Minibinder design against a recombinase family protein

The target is a recombinase family protein from Bacilli.

Target sequence: MIIGYARVSKDDQNLGRQIDQLKNFGAEKIIQEKYTGIKRNRPGIEQLLQTIRKGDIVVVESISRLGRNTLDILNLIQELDQKQIQFVSLKENMNTSTPTGRPCYK

Starting binder sequence: SALRRQLLLYARVMRPLTRYMEKKVKKRAPEKVREFRRLARELRRAVEKGLREDDAERGIRKLEELAQKMERIANQ

Folding the sequences together gives this model.
Amino acid sequence: MIIGYARVSKDDQNLGRQIDQLKNFGAEKIIQEKYTGIKRNRPGIEQLLQTIRKGDIVVVESISRLGRNTLDILNLIQELDQKQIQFVSLKENMNTSTPTGRPCYK
Amino acid sequence: SALRRQLLLYARVMRPLTRYMEKKVKKRAPEKVREFRRLARELRRAVEKGLREDDAERGIRKLEELAQKMERIANQ
Repeated sequence: MIIGYARVSKDDQNLGRQIDQLKNFGAEKIIQEKYTGIKRNRPGIEQLLQTIRKGDIVVVESISRLGRNTLDILNLIQELDQKQIQFVSLKENMNTSTPTGRPCYK
Repeated sequence: SALRRQLLLYARVMRPLTRYMEKKVKKRAPEKVREFRRLARELRRAVEKGLREDDAERGIRKLEELAQKMERIANQ
């Protein structure tokens, strides 16, 4: 299953654009979250982690949607990898399933 | 091993992560972007050549430390 994660800040109203990009990639389910800036608790990320299964694909518009701290982002990507879940970032062209980070056709 | 799996993952994602960090801080700290890119390249090479885990772990910590410095600059 391809599961999208979308997040906007309080001042960012491009959620529809994110959702469209995730659907165009093939996301079948999209978890949405609005970041309020104060809480470190990420209930949308918790929901994502409870929803995903081995072999699933998590797609985000940008790695910035996962958080503001690069180490937190890397830790989350590492958690997905440990669970054998592919991670894809559209803006950065990041894909954890390819050895060079580039897509390959079959 | 867990460290080797972490190295493999980092090798796959460091190129796009470097591009992301570059966009955040390029004009404010171009020398730190170059250092980050160099460390990321060294980490990938360590995975490919099978460097000792002590050296690889130290490289990961240096790269993570530099990422934190760059983020502090980006958030000023």

All structures and binding outcomes here are computed predictions, not laboratory measurements.

1. The first variant makes Leu9→Lys + Arg12→Lys in the parent sequence (the best binder so far, initially the starting one). On binder helix 1, Leu9 rests against target Ile77, Gln78, Asp81 and Thr96, and Arg12 hydrogen-bonds to the Thr96 backbone. After these changes, the binder is predicted to hold the target far more loosely than the parent sequence does. No reliable complex emerges. Putting a charge against target Ile77 may be costly, but the two changes are not separated.

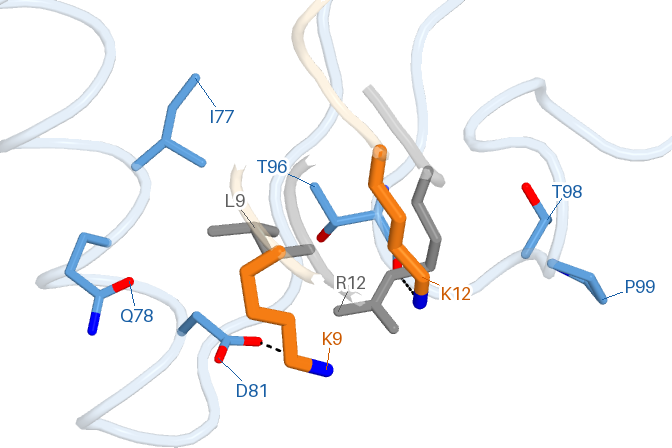
Leu9→Lys + Arg12→Lys, with old side chains gray, new ones orange, and target residues including Ile77, Gln78, Asp81 and Thr96 blue. The close-ups each come from a single predicted structure, whose polar contacts are dashed; some don't hold up in repeat predictions, and the text doesn't count them.

2. Tyr20→Arg replaces a helix 1 ring lying against target Ile63, Ser64 and Glu92. Predicted binding is greatly weakened relative to the parent sequence. The binder cannot be placed with confidence. Although arginine could pair with target Glu92, charge apparently does not substitute for the ring's packing.

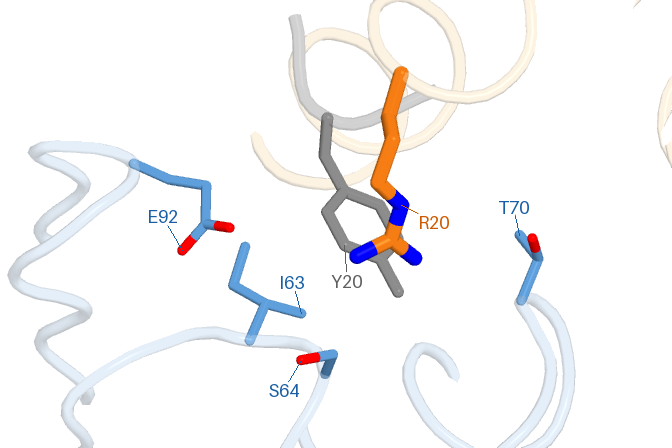
Tyr20→Arg beside target Ile63, Ser64, Thr70 and Glu92.

3. Tyr10→Arg + Glu71→Ala alters two binder helices. Tyr10, on helix 1, touches target Leu74. Glu71, on helix 3, meets target Asn69 and hydrogen-bonds to both the backbone and side chain of Thr70. Versus the parent sequence, this variant is expected to bind far worse. Its position is uncertain, and lost aromatic packing, lost hydrogen bonds or both could be responsible.

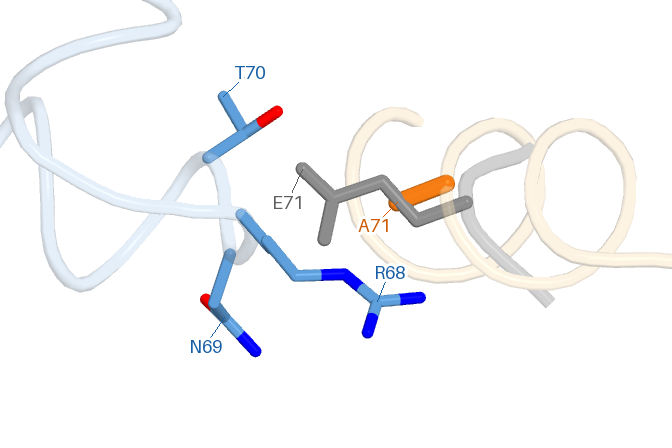
Glu71→Ala laid onto the parent's pose, near target Arg68, Asn69 and Thr70.

4. Arg19→Lys changes a helix 1 residue that only grazes target Glu92. With lysine here, the modelled binder holds on more loosely than the parent sequence does. Lys19 makes no lasting contact, binder Tyr10 gains a hydrogen bond to target Gln78, and binder Tyr20 comes away from target Glu92. The cost may therefore be indirect, arising through Tyr20.

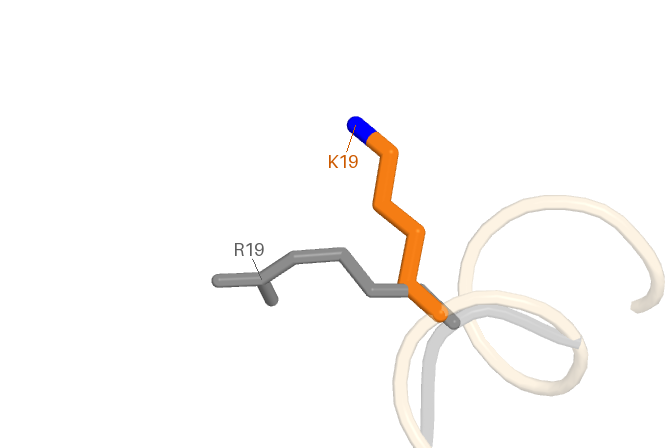
Arg19→Lys with the old binder laid onto the new pose, and no target residue near enough to draw.

5. Glu71→Leu removes the binder carboxylate that sits by target Asn69 and bonds to Thr70. The computed call is much weaker binding relative to the parent sequence. There is no dependable bound arrangement. Leucine's side chain cannot accept hydrogen bonds, so the binder probably loses an anchor at the start of the target helix.

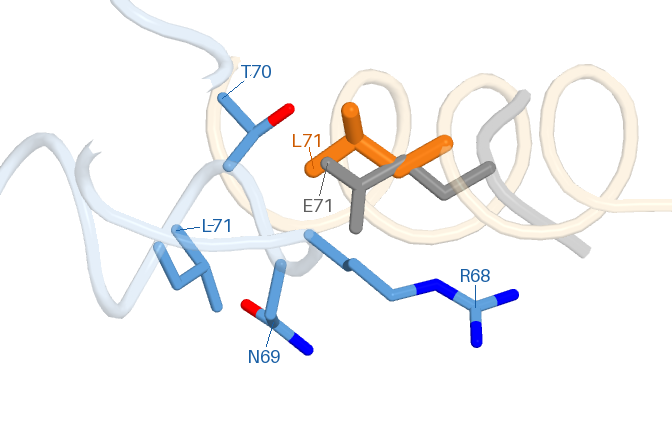
Glu71→Leu laid onto the parent's pose, beside target Arg68, Asn69, Thr70 and Leu71.

6. Met21→Phe puts a ring on helix 1 where methionine touches target Thr70. Versus the parent sequence, it is predicted to bind better, and it is carried forward. Phe21 has no steady contact itself, but the binder shifts. Its Val13 reaches target Ile77, its Leu17 reaches Ile73, and its Gln68 hydrogen-bonds to Asp72, while helix 3 gives up packing against target Leu71 and Asn69. The benefit plausibly comes from reseating helix 1 on nonpolar surface.

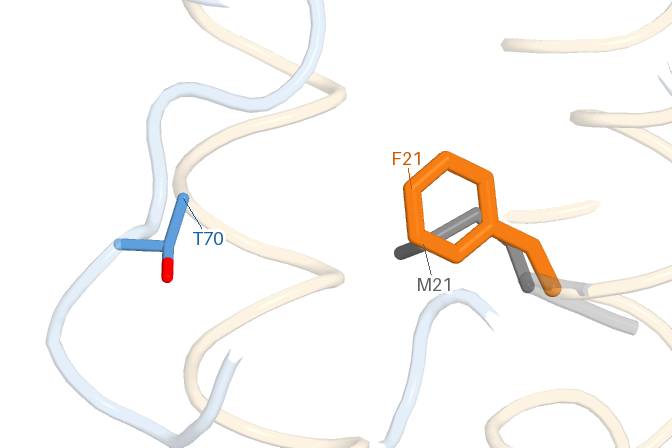
Met21→Phe with target Thr70.

7. Pro16→Ile replaces a helix 1 proline nestled against target Glu92 and Met94. After this change, the binder's predicted hold is far looser than that of the parent sequence. No trustworthy pose is available to explain why. Proline often bends a helix, so replacing it may alter how the rest of this binder meets the target.

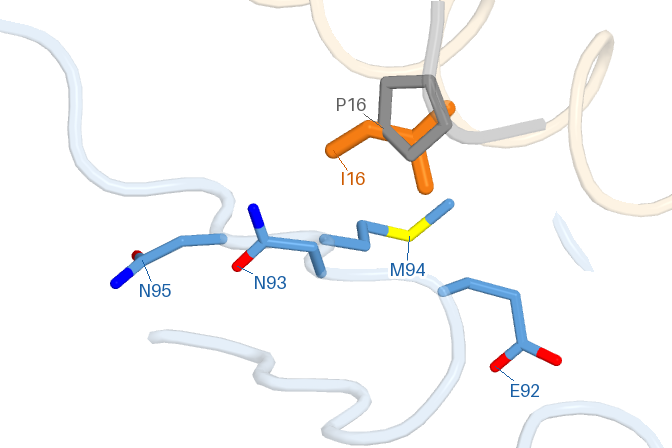
Pro16→Ile laid onto the parent's pose, near target Glu92, Asn93, Met94 and Asn95.

8. Gln6→Lys changes a helix 1 residue that touches and hydrogen-bonds to target Gln78. Predicted binding is essentially unchanged relative to the parent sequence, which is retained. Lys6 keeps the contact without the bond. As the binder shifts, it gains packing at target Thr70 and Leu71 and loses some at Ile73, Leu74 and Ile77, exchanges that may cancel.

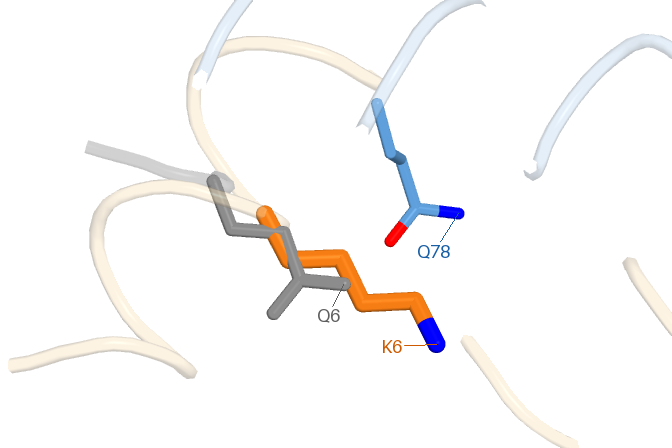
Gln6→Lys beside target Gln78.

9. Arg5→His + Arg12→Asn removes two helix 1 arginines. Arg5 forms a salt bridge with target Asp81, and Arg12 now lies along target Thr96, Thr98 and Pro99. Versus the parent sequence, the pair is computed to bind far worse. The complex is not reliably defined. The shorter, largely uncharged replacements probably miss these partners, though neither can be blamed individually.

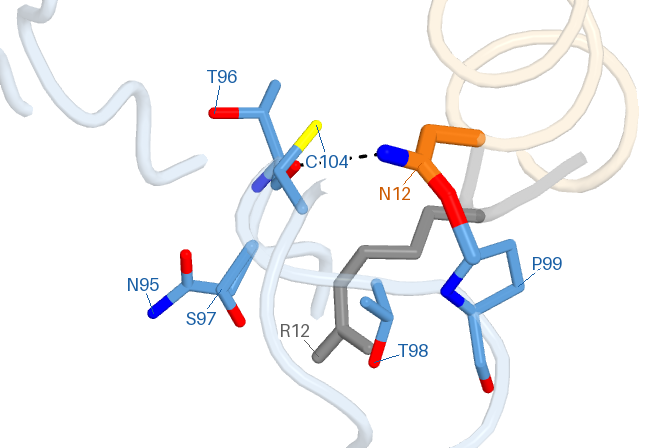
Arg12→Asn near target Asn95, Thr96, Thr98 and Pro99.

10. Tyr20→Gln exchanges the binder ring contacting target Ile63 and Glu92 for an amide. The resulting binder is expected to hold on far more loosely than the parent sequence does. It finds no convincing placement. With arginine also disfavored, this position seems to need tyrosine's broad ring more than polarity alone.

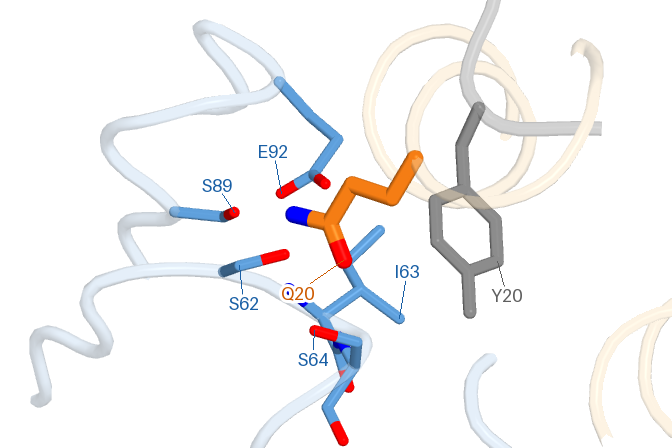
Tyr20→Gln laid onto the parent's pose, near target Ser62, Ile63, Ser64 and Glu92.

11. Pro16→Ile + Glu64→Leu changes the binder proline against target Glu92 and Met94, along with a helix 3 glutamate against target Leu74. Predicted binding is greatly improved relative to the parent sequence, and both changes are carried forward. In a shifted pose, Ile16 keeps proline's partners and adds target Ile63, while Leu64 only brushes target Leu71 and Leu74. Binder Tyr10 gains target Gln78, binder Val13 gains Leu74, and binder Arg12 bonds to the Asn95 backbone, although binder Gln6, Leu9 and Leu17 lose interactions. Since Pro16→Ile alone fares badly in variant 7, Glu64→Leu makes the difference in that setting, perhaps by removing a charge from beside the target's leucines. Its effect without Ile16 is untested.

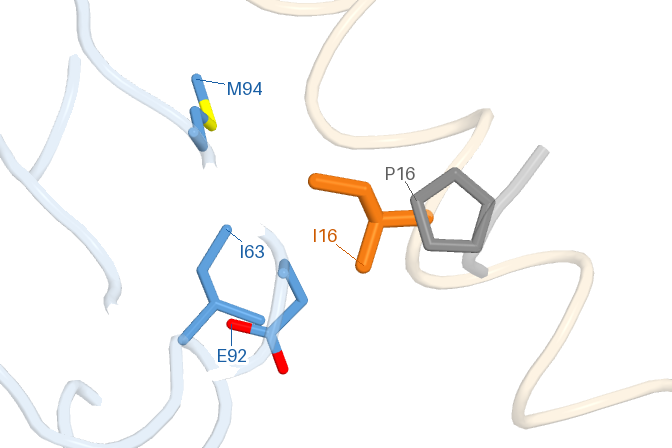
Pro16→Ile with the old binder laid onto the new pose, beside target Ile63, Glu92 and Met94.

12. Ile16→Tyr + Leu64→Phe enlarges both binder residues, the first seated on target Ile63, Glu92 and Met94 and the second skimming Leu71 and Leu74. With both rings, the modelled hold is far looser than that of the parent sequence. Phe64 settles against both leucines, but Tyr16 loses target Ile63. Despite new packing elsewhere, binder Tyr20 loses its bond to target Glu92, and binder Leu17 leaves Thr70. Tyr16 may fit poorly, although Phe64 could also contribute.

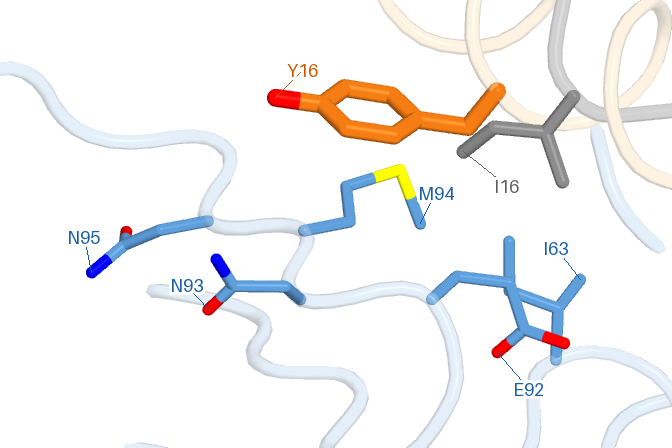
Ile16→Tyr among target Ile63, Glu92, Asn93, Met94 and Asn95.

13. Val13→Met lengthens a helix 1 side chain surrounded by target Ile63, Leu74, Ile77 and Met94. Versus the parent sequence, it is predicted to bind worse. Met13 reaches the same residues, but binder Leu17 parts from target Thr70. Valine probably fills this hydrophobic site already, so extra length may nudge the helix away.

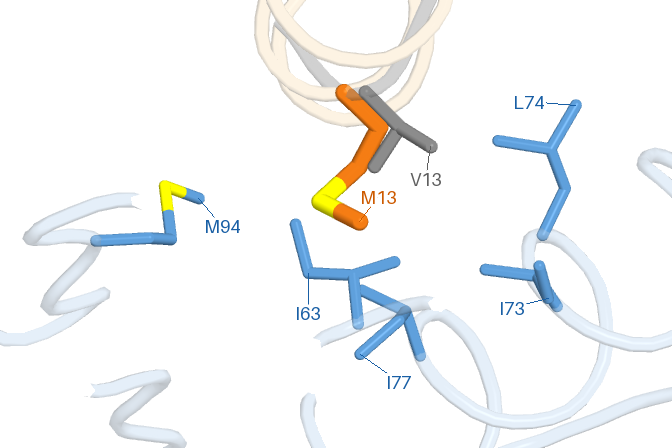
Val13→Met among target Ile63, Ile73, Leu74, Ile77 and Met94.

14. Leu63→Ile changes a residue on binder helix 3 in marginal contact with target Leu74. Computed binding is about level with the parent sequence, which stays. The new isoleucine has no persistent target contact, suggesting that this position contributes little directly.

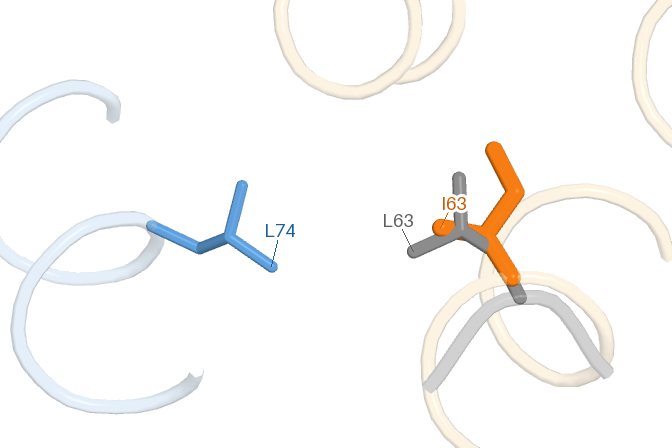
Binder Leu63→Ile near target Leu74.

15. Leu8→Ile + Glu71→Leu alters a helix 1 residue with no stable target contact and the binder glutamate that touches target Asn69 and bonds to Thr70. After these changes, the binder is predicted to hold on more loosely than the parent sequence does. Ile8 stays uninvolved, and binder Leu71 scarcely reaches target Thr70. The missing hydrogen bonds are the likely cause, as variant 5 also suggests, though an effect of Ile8 is not excluded.

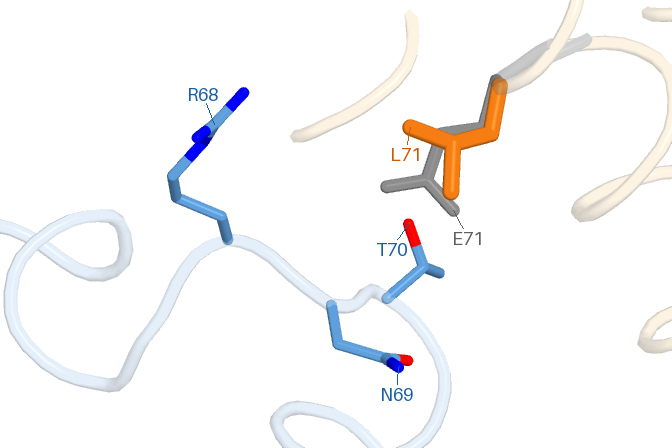
Glu71→Leu beside target Arg68, Asn69 and Thr70.

16. Tyr10→Phe removes the hydroxyl from a binder ring resting on target Leu74 and Gln78. The predicted call is roughly unchanged binding relative to the parent sequence, and the change is not kept. Phe10 retains both contacts, while binder Gln6 bonds to target Gln78 and binder Arg12 to the Thr98 backbone. The hydroxyl appears dispensable.

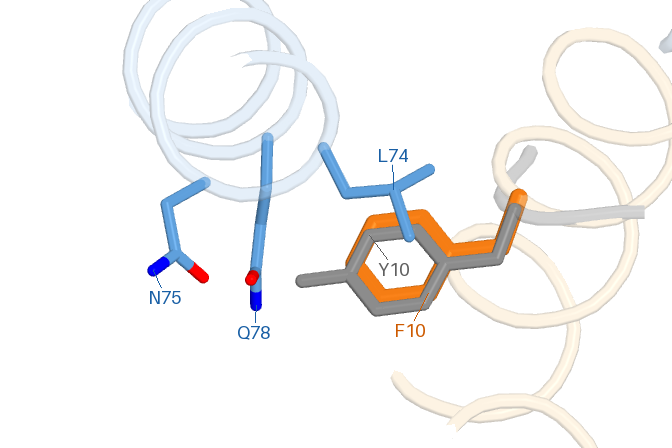
Tyr10→Phe beside target Leu74, Asn75 and Gln78.

17. Tyr10→Gln + Leu64→Ile replaces that ring on target Leu74 and Gln78, together with the binder leucine lightly touching target Leu71 and Leu74. Versus the parent sequence, the variant is expected to bind about equally well, so the parent remains. Gln10 contacts target Leu74 and bonds to its backbone, Ile64 meets target Leu71, and binder Met14 gains Leu74. These contacts may compensate for the ring.

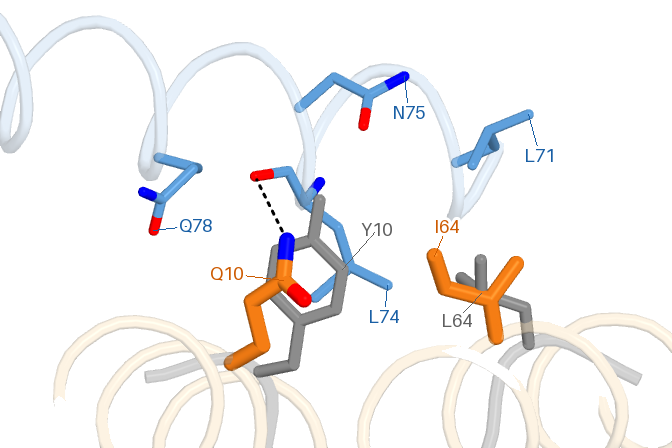
Tyr10→Gln + Leu64→Ile with target Leu71, Leu74, Asn75 and Gln78.

18. Ile16→Leu moves the branch point of the binder side chain seated on target Ile63, Glu92 and Met94. With leucine, the predicted hold is looser than that of the parent sequence. Leu16 misses target Ile63, and binder Tyr20 loses both packing and hydrogen bonding with Glu92, although binder Arg12 gains a bond to the target's Thr98 backbone. Similar losses accompany Tyr16, suggesting that shape matters here beyond hydrophobicity.

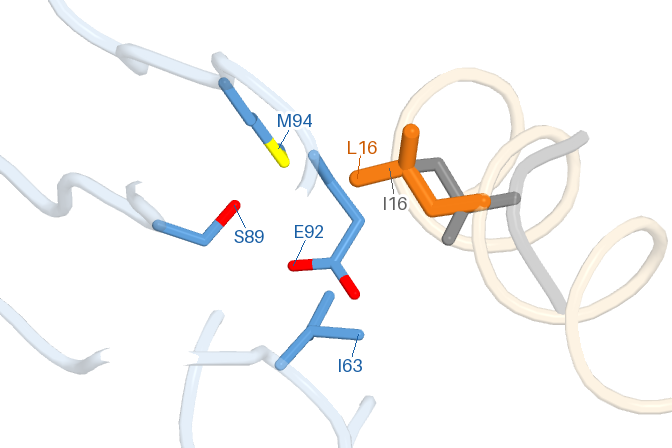
Ile16→Leu near target Ile63, Ser89, Glu92 and Met94.

The best design overall is variant 11, which carries Pro16→Ile + Met21→Phe + Glu64→Leu. Its interface is confidently modelled, and it is predicted to bind far better than the starting binder.

Final sequence: SALRRQLLLYARVMRILTRYFEKKVKKRAPEKVREFRRLARELRRAVEKGLREDDAERGIRKLLELAQKMERIANQ

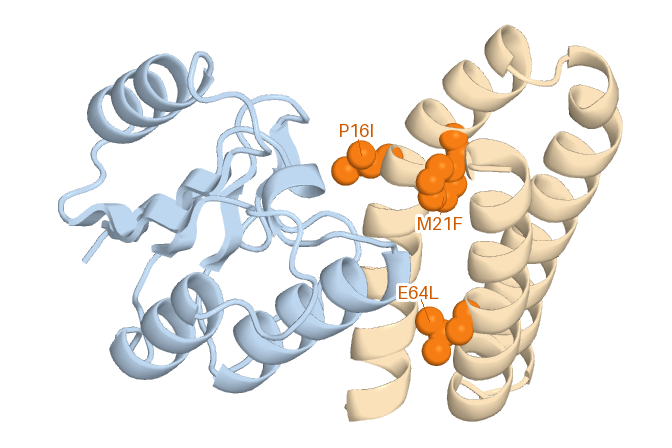
The whole final complex, with the target pale blue, the binder pale orange, and side chains that differ from the start as orange spheres.

For this target, the predictions favor a helix that lays closely fitting nonpolar side chains across target Ile63, Leu74, Ile77 and Met94. Binder Val13 and Ile16 form the center, flanked by Leu9. Ile16 is favored alongside leucine or isoleucine at binder position 64, but not with glutamate there, and Phe21 seems to help indirectly. Around this center, the favored design keeps binder Tyr20 against target Glu92 and binder Glu71 hydrogen-bonded to target Thr70. It also retains Arg5 at target Asp81 and Arg12 at target Asn95 and Thr98, although these arginines and Leu9 are tested only in paired changes.

Binder positions 6, 10 and 63 tolerate some substitution without predicted gain. The predictions argue against lengthening Val13 to methionine, reshaping Ile16, replacing Tyr20 with a flexible polar residue, swapping Arg19 for lysine, or removing the hydrogen-bond acceptor at binder position 71.